Substitutions in a minibinder against a GNAT family N-acetyltransferase

The target was a GNAT family N-acetyltransferase from Halobacteriales.

Target sequence: MGQREADSDGIEIREAESSDAEGIRSVALESMRASYADVLDEEVIETAVENWYADEAMDAELEEEGMLYLVAVAGDEVVGFSQNLLSESGSTGTVLWLHVDPDNRDENVGTTLLNQTLATFSDRGVERIAAEVLAENEAGCTFYEANGFEKASEREREIGGDTYVENLYVHEGRAKYETREYDGQTLYVNWAESNRGSKAPFYAAYSDEDGEELFGYFCSNCESFDTAMDSMERLECNDCGNTKKPVRWDASYL

Starting binder sequence: MKEIKSEKYYSSRALHDDPEAFEEFANSILDPLSDIDPDNRKKIAALLELGYMAGIRPGKKINYRDVDIEFDANEDGKVGFTVTKN

The two are predicted to dock like this:
Amino acid sequence: MGQREADSDGIEIREAESSDAEGIRSVALESMRASYADVLDEEVIETAVENWYADEAMDAELEEEGMLYLVAVAGDEVVGFSQNLLSESGSTGTVLWLHVDPDNRDENVGTTLLNQTLATFSDRGVERIAAEVLAENEAGCTFYEANGFEKASEREREIGGDTYVENLYVHEGRAKYETREYDGQTLYVNWAESNRGSKAPFYAAYSDEDGEELFGYFCSNCESFDTAMDSMERLECNDCGNTKKPVRWDASYL
Amino acid sequence: MKEIKSEKYYSSRALHDDPEAFEEFANSILDPLSDIDPDNRKKIAALLELGYMAGIRPGKKINYRDVDIEFDANEDGKVGFTVTKN
């Protein structure tokens, strides 16, 4: 039986059900209007919500392994939700969207929802927590920073000739060391010692539990230790192409 | 009208976890749309970016103006698309 910690403010946090789809659409629409009015056309926001959170789409989403939706409910009304993805290994949980009805901001719904999302990740055995947010959503970025997340990288995508920038945040307050078996030895990954990558953070990995002998770097994009640092201090993951560029960035991003 | 189907299919996890895979996927949808109203094409691109964050899955769709995009699965369960211009 789960804790009712979220009830202290009259807000119940629970896993979403198919019947929540209409409430989820309503919250998504109002939240995106509040967050993206200057960036996205109203028609785009409406179309996205209608297509991504349709009843039949939600039915499929709630059955999809690795997708986790939590709803914040006040009385009988959905007032927020988080949409989350667990990595294939189950060791990383990523908050893809966290939306709160703008009319309920005074009740700390966002923080309560986030804290319950993190607790649910922990119950599922998640060891690393990340959040994704469009860089132009300044309020969203500030929200994660205020809640123990640190910006670890930016992801740029060019779609149809337009560039989109997404910030990747990682939660600092999680366990700093995790052990991994690699090539017959135990490595100690330090989640507090990150380097920005083009796709996801790299983390320092040590061959000893005291963190005195650096082995190399863990690519959190594909969970690989097959990484290399060259004489120019670039990092590259040989498995997925995640890269850390030198301090002096030029315009030629590869 | 004509339907254009994807030639390359992606696991759902690759579309979420690999930004380069998603970029390739999204632009392969837009390639057959190079002759539509440029403003509409730009809005479809924005919808695809939002779909990345909301998770593209078989059964999801985008209906925007004269363009329908439907996401489907092949025999191996990997994700592809069908684009229809009406």
């Amino acid at each position: 039986m789960g804790q009712r910690e979220a009830d202290s403010d009259g807000i119940e946090i629970r896993e979403a059900e198919s019947s929540d789809a209409e409430g989820i659409r309503s919250v998504a629409l109002e939240s995106m209007r509040a967050s993206y009015a200057d960036v996205l056309d109203e028609e785009v926001i409406e179309t996205a919500v209608e297509n991504w959170y349709a009843d039949e789409a939600m039915d499929a989403e709630l059955e999809e392994e690795g997708m986790l939706y939590l709803v914040a409910v006040a009385g009988d009304e959905v007032v927020g939700f988080s949409q989350n993805l667990l990595s294939e290994s189950g060791s990383t949980g990523t908050v893809l969207w966290l939306h709160v009805d703008p009319d309920n901001r005074d009740e700390n719904v966002g923080t309560t929802l986030l804290n319950q999302t993190l607790a649910t990740f922990s119950d599922r055995g998640v060891e690393r927590i990340a959040a994704e947010v469009l860089a132009e959503n300044e309020a969203g970025c500030t929200f994660y920073e205020a809640n123990g997340f640190e910006k670890a990288s930016e992801r740029e995508r060019e779609i149809g000739g337009d560039t989109y920038v997404e910030n990747l945040y990682v939660h600092e307050g999680r366990a700093k060391y995790e052990t991994r078996e690699y090539d017959g030895q135990t490595l100690y990954v330090n989640w507090a010692e990150s380097n920005r990558g083009s796709k996801a953070p790299f983390y320092a990995a040590y061959s000893d539990e005291d963190g005195e002998e650096l082995f190399g770097y863990f690519c959190s994009n594909c969970e690989s230790f097959d990484t290399a640092m060259d004489s120019m201090e670039r990092l590259e993951c040989n498995d997925c192409g995640n890269t850390k560029k030198p301090v002096r960035w030029d315009a030629s991003y590869l | 009208m004509k339907e254009i189907k994807s030639e390359k299919y992606y696991s759902s996890r690759a579309l979420h976890d690999d930004p380069e895979a998603f970029e390739e996927f999204a632009n392969s949808i837009l390639d057959p749309l190079s002759d539509i109203d440029p403003d509409n094409r730009k809005k479809i691109a924005a919808l695809l970016e939002l779909g990345y964050m909301a998770g593209i899955r078989p059964g999801k769709k985008i209906n925007y103006r004269d363009v329908d995009i439907e996401f489907d699965a092949n025999e191996d369960g990997k994700v592809g698309f069908t684009v229809t211009k009406n």

All structures and binding effects described here were predicted by computation, and none was measured experimentally.

1. Y64F was a predicted gain for binding over the starting design. In the binder's second strand, Y64 had packed against and hydrogen-bonded to target E43. Phenylalanine gave up the bond, kept the packing and also reached target T47, suggesting that nonpolar contact with this target helix mattered more than the hydroxyl. The variant became the baseline.

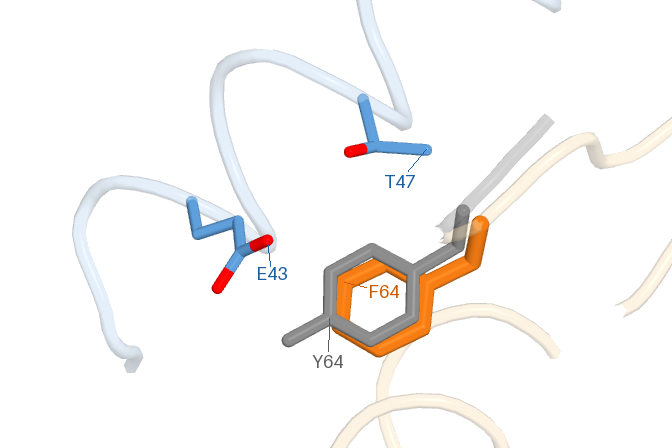
Y64F beside target E43 and T47, with the old side chain in gray, the new one in orange and target residues in blue. Dashes in these pictures mark polar contacts in a single prediction; some don't hold up in repeat predictions, and the text doesn't count them.

2. One would expect the F64R variant to bind the target more weakly than the baseline. Arginine formed a salt bridge with target E43 but lost the ring's packing on E43 and T47, while neighbouring binder R65 lost its own bridge to E43. Charge pairing appeared a poor replacement for the aromatic surface, and F64 was retained.

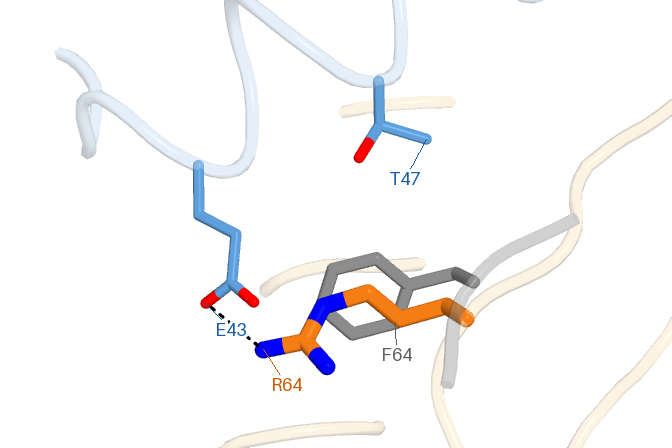
F64R with target E43 and T47.

3. After E20L, the binder was predicted to hold the target about as tightly as the baseline did. The glutamate, in the binder's second helix, had made no steady contact. Leucine rested against target R196 and D250, charged residues that probably offered little reward for a hydrophobic side chain. It was not adopted.

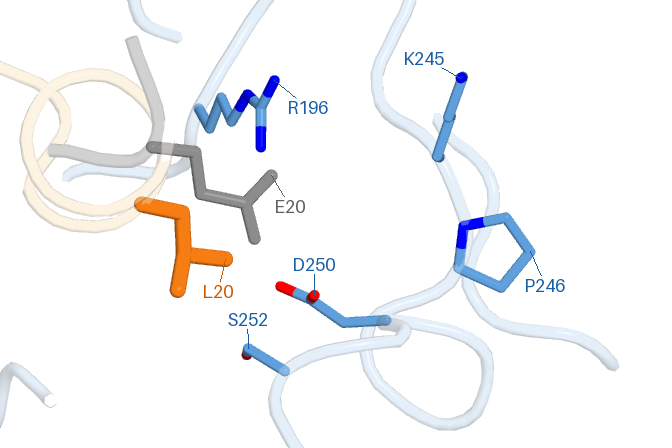
E20L with target R196, K245, P246, D250 and S252.

4. The binder bearing P19N, G51A and K61H performed like the baseline in the predictions. In its second helix, N19 exchanged proline's packing on target R155 for hydrogen bonds to target R157 and the E156 backbone. A51, in the third helix, added a methyl group against target W52, whereas binder position 61 remained at the margin. The new contacts brought no net benefit, and the baseline stood.

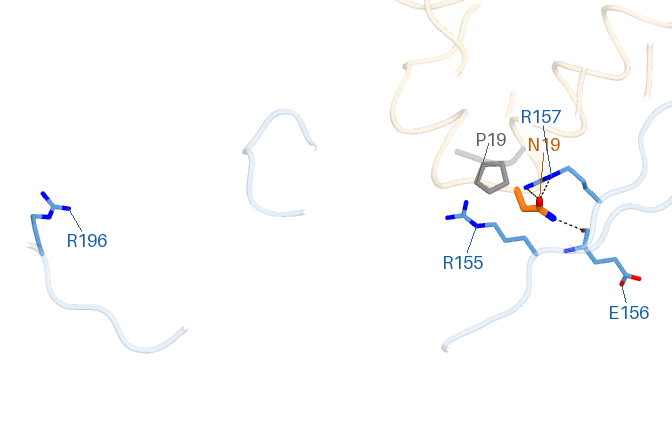
P19N with target R155, E156, R157 and R196.

5. Following R57Y, the modelled complex showed unchanged binding. The binder's loop arginine had formed a salt bridge with target E61 and packed on target E64 and M67. Tyrosine preserved only the packing, which suggested that a large neutral side chain could serve without the bridge. R57 was kept.

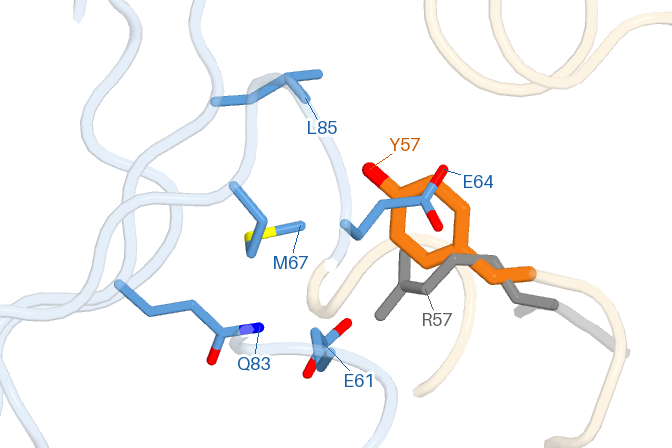
R57Y with target E61, E64, M67, Q83 and L85.

6. Together, H16R, P19E, R41L and R65M were predicted to be binding-neutral. In the binder's first helix, R16 turned a hydrogen bond with target E132 into a salt bridge, but brought its charge near target R155. Binder E19 packed on R155 as proline had, L41 made no steady contact, and M65 forfeited the bridge to target E43. Gains and losses may have cancelled, and none of the four was kept.

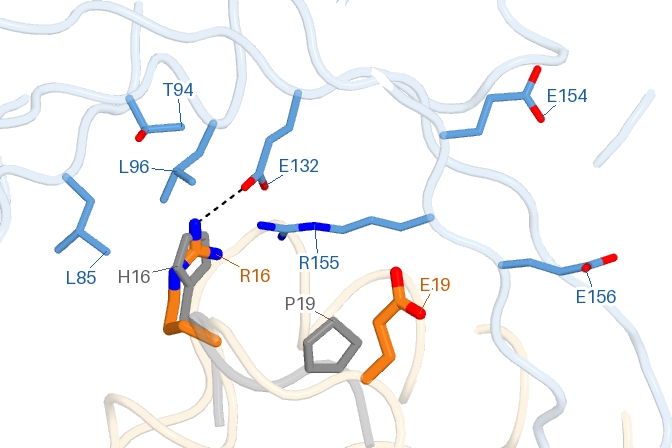
H16R and P19E with target L85, L96, E132, R155 and E156.

7. The variant combining K43E, A46I, E49R and R57E was expected to bind far more weakly than the baseline. Three charge reversals removed salt bridges: binder 43 with target D41 and E43, binder 49 with target R157, and binder 57 with target E61. Both new glutamates faced acidic residues, the bulkier I46 met target L40 as well as V44, and the binder shifted. Repulsion was a plausible cause, though no substitution was isolated. The variant was discarded.

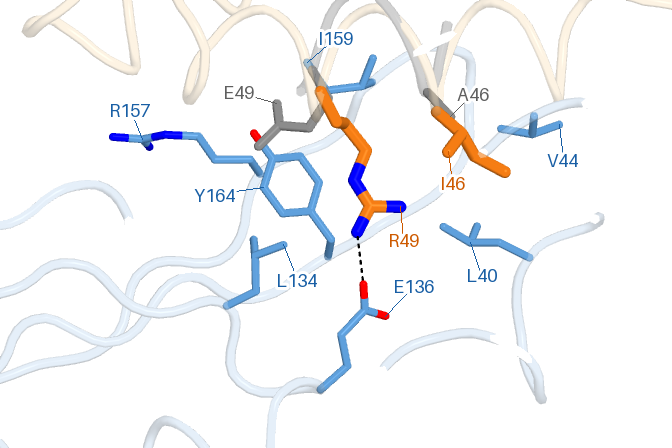
E49R and A46I with target L40, V44, L134, R157, I159 and Y164.

8. After K43G, the binder's predicted hold on the target was about as tight as the baseline's. Glycine in the third helix lost the salt bridges to target D41 and E43 and hardly reached V44. Those bridges thus seemed dispensable, so any harm from the earlier K43E more likely came from adding negative charge. K43 stayed.

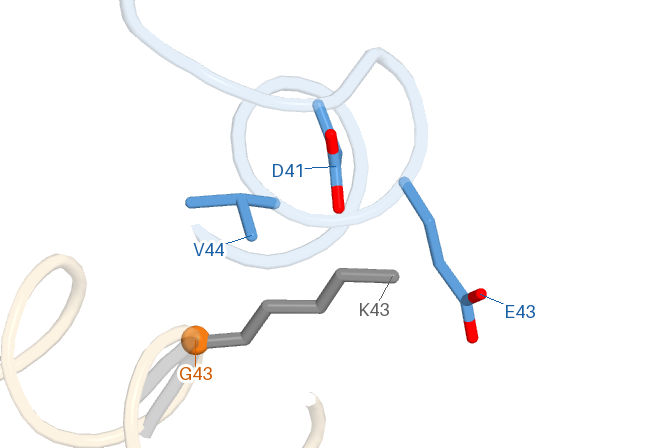
K43G with target D41, E43 and V44.

9. The binder bearing R13E, P19N, G51A and R65K outperformed the baseline in predicted binding and replaced it. Binder N19 and A51 repeated their contacts from variant 4, and K65 preserved the salt bridge to target E43. In the first helix, position 13 traded a hydrogen bond to the target K199 backbone for packing on target E88, despite their like charges. Since P19N and G51A had been neutral alongside K61H, the other substitutions may have contributed, but the contacts did not explain the gain.

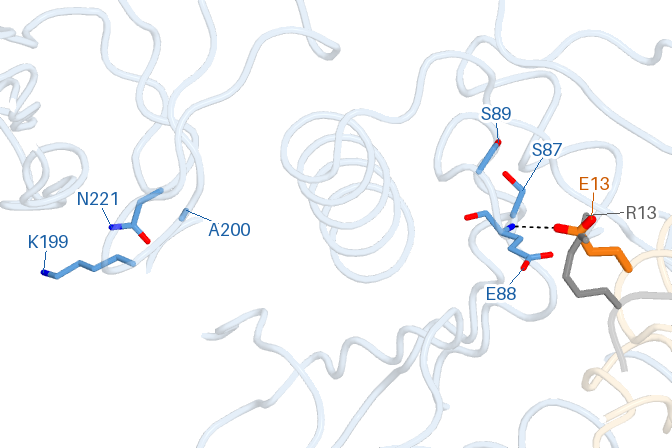
R13E with target S87, E88, S89 and K199.

10. Following E13R, A26L, L47A and L50I, the complex showed greatly impaired binding in the model. In the binder's third helix, A47 lost leucine's packing on target V44, T47 and A48, while I50 kept target M32 and L40 and added Y36 but lost W52 and W97. Binder R13 moved to target L85, and L26 still touched target I159. Poorer filling of the hydrophobic site was the likeliest explanation, and the set was dropped.

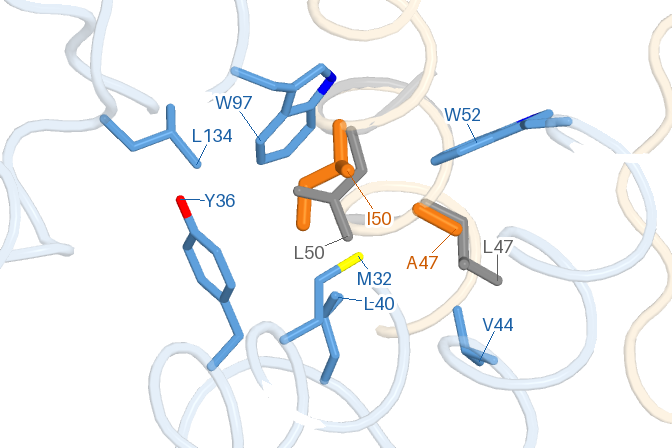
L50I and L47A near target M32, L40, V44, W52 and W97, with the old binder laid onto the new pose.

11. The combination of D17N, F22D, E23P and A46I was a predicted loss for binding. Binder N17 stayed peripheral, but D22 and P23 abandoned the second helix's contacts with target R157 and E158, and proline may also have distorted that helix. Binder I46 moved from target V44 and Y164 toward I159 and G160 as the pose shifted. The baseline was unchanged.

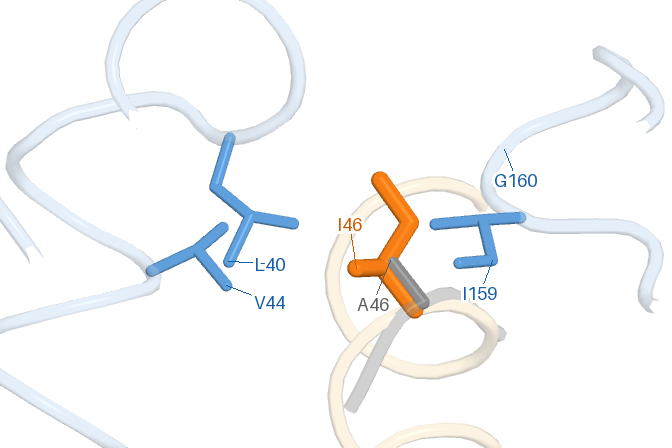
A46I near target L40, V44, I159 and G160, with the old binder laid onto the new pose.

12. One would expect the variant with A26F, L47E and R57K to bind far more weakly, although it could not be placed on the target with confidence. In the baseline, binder A26 lay against target I159, L47 against target V44, T47 and A48, and R57 beside target E61. Crowding by phenylalanine or burial of glutamate seemed likelier causes than the conservative lysine, but both remained conjecture. It was not pursued.

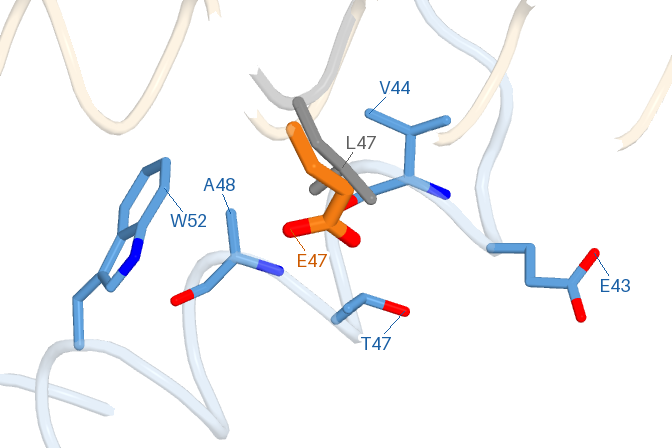
L47E near target E43, V44, T47, A48 and W52, with the variant laid onto the earlier design's pose.

13. After E23R, E49R, I62L and F64M, the binder was predicted to hold the target more loosely. Binder R23 lost its packing on target R157 and its hydrogen bond to the E158 backbone. Binder R49 paired with target E136 instead of R157, and binder A26 and A45 no longer packed on target I159. Added packing by L62 on target W52 and M64 on target V44 apparently did not compensate, and the baseline remained.

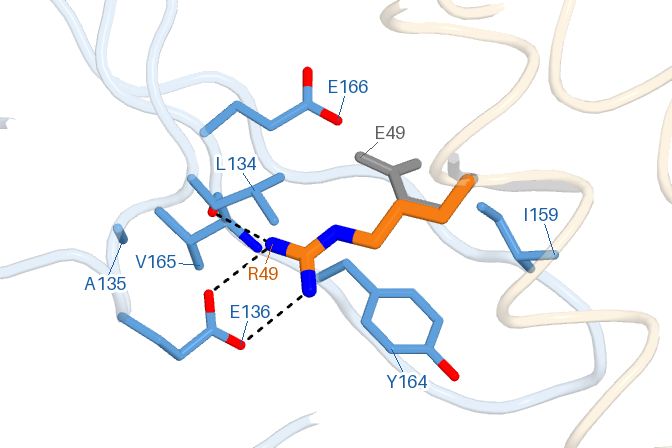
E49R near target L134, E136, I159, Y164 and V165, with the old binder laid onto the new pose.

14. The binder bearing R41H, A45F and A46Y underperformed the baseline by a wide predicted margin and was set aside. H41 made no steady contact. In the third helix, F45 touched target Y164 as well as I159, while Y46 exchanged target V44 and Y164 for L40. Binder L50 also lost target W52, suggesting that rings in place of alanines disturbed the helix's close fit.

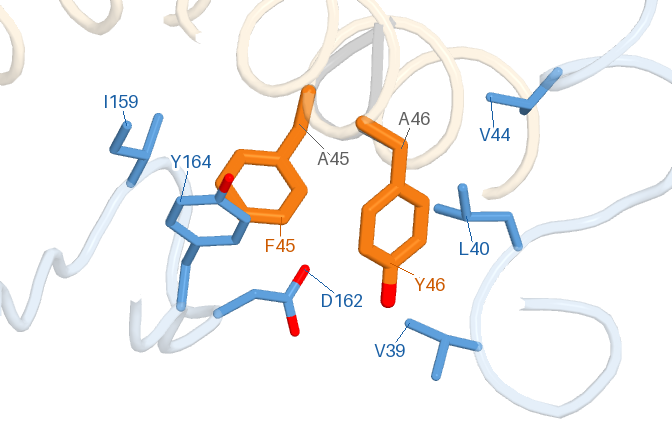
A46Y and A45F near target L40, V44, I159, D162 and Y164, with the old binder laid onto the new pose.

15. Following E13S, H16S and L47F, computed binding was impaired. Binder S13 made no steady contact, and S16 lost histidine's contacts with target L85, E132 and R155, gaining a backbone hydrogen bond to R196. Binder F47 retained only target A48, hinting that a flat ring fitted this helical surface less well than leucine. None was carried forward.

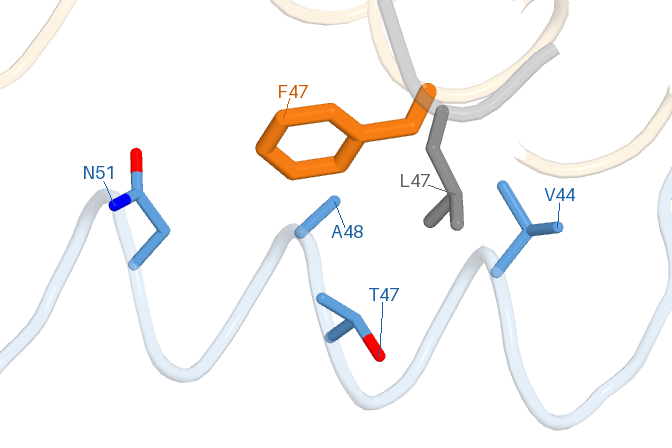
L47F near target V44, T47, A48 and N51, with the old binder laid onto the new pose.

16. L50N was a large predicted loss for binding. The binder's leucine had packed among target M32, L40, W52 and W97, whereas asparagine touched only target A48. As a lone substitution, it gave the clearest evidence that this hydrophobic pocket needed a nonpolar occupant, an amide being costly to remove from water. L50 was retained.

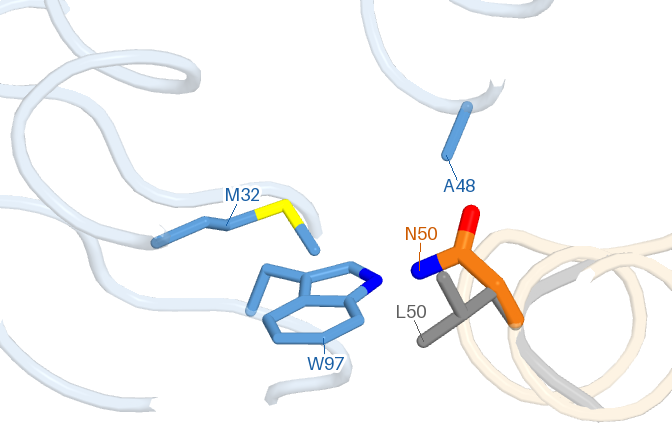
L50N near target M32, A48 and W97, with the old binder laid onto the new pose.

17. The variant with Y52G, A54S and K61H was expected to bind more tightly, and it became the baseline. In the binder's third helix, G52 gave up tyrosine's contacts with target R155, R157 and E166, while adjacent M53 gained packing on E166. Binder S54 exchanged contacts with target W52 and Q83 for a hydrogen bond to W97, which lost its bond to the M53 backbone. In the second strand, the previously marginal position 61 now packed on and hydrogen-bonded to target N51. These polar contacts may have helped, but H61 had not made them in variant 4, and no single substitution could be credited.

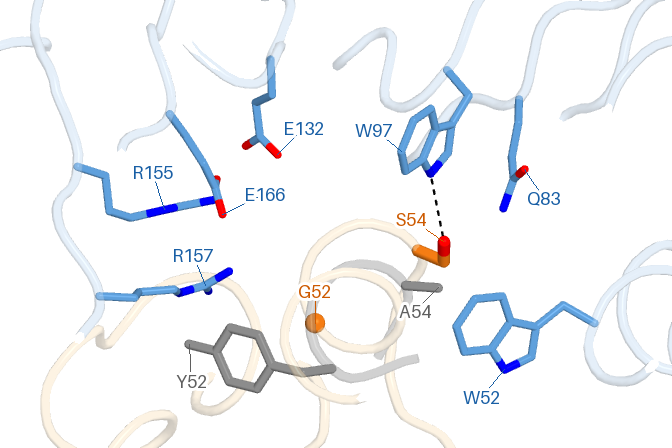
A54S and Y52G with target W52, Q83, W97, R155, R157 and E166.

18. After N19D, E20D, E49I and N63S, the binder was predicted to hold the target about as tightly as the baseline did. Binder D19 replaced hydrogen bonds with salt bridges to target R155, R157 and R196, while I49 lost its bridge to R157 and packed on target I159 and Y164. Binder D20 remained peripheral, and S63 kept the backbone hydrogen bond to target N51. With no net advantage, the set was not adopted.

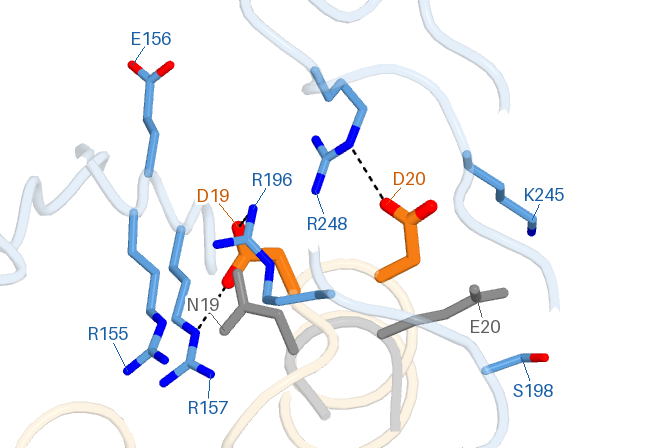
N19D and E20D with target R155, E156, R157, R196 and K245.

The best design overall was variant 17, which carried R13E, P19N, G51A, Y52G, A54S, K61H, Y64F and R65K. Its interface was modelled with confidence, and its predicted binding was far better than that of the starting design.

Final binder sequence: MKEIKSEKYYSSEALHDDNEAFEEFANSILDPLSDIDPDNRKKIAALLELAGMSGIRPGKHINFKDVDIEFDANEDGKVGFTVTKN

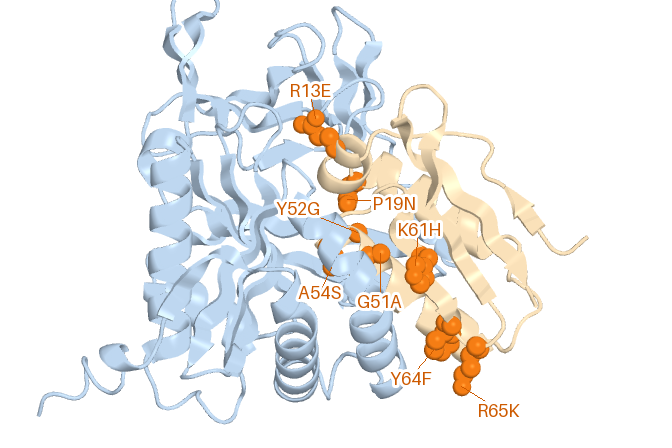
The final complex, with the target in pale blue, the binder in pale orange and side chains that differ from the start as orange spheres.

The predictions favored a binder anchored by hydrophobic side chains on its third helix: leucine at 50 among target M32, L40, W52 and W97, and probably leucine at 47 against target V44, T47 and A48. At binder position 64, phenylalanine against target E43 and T47 was preferred to tyrosine or arginine. Evidence from combined substitutions also favored small residues at binder 26, 45 and 46, near target I159 and V44, and keeping binder F22 and E23 along target residues 157–159. Binder S54 and H61 supplied hydrogen bonds to target W97 and N51, though their separate value was unresolved.

Individual salt bridges seemed less important, since neutral residues were tolerated at binder 43 and 57 and, in combinations, at 49 and 65. The predictions argued most directly against asparagine at binder 50 and arginine at 64. More tentatively, they disfavored replacing binder L47, enlarging the alanines at 26, 45 and 46, placing arginine at 49, and setting acidic side chains at 43 or 57 against the target's acidic patches.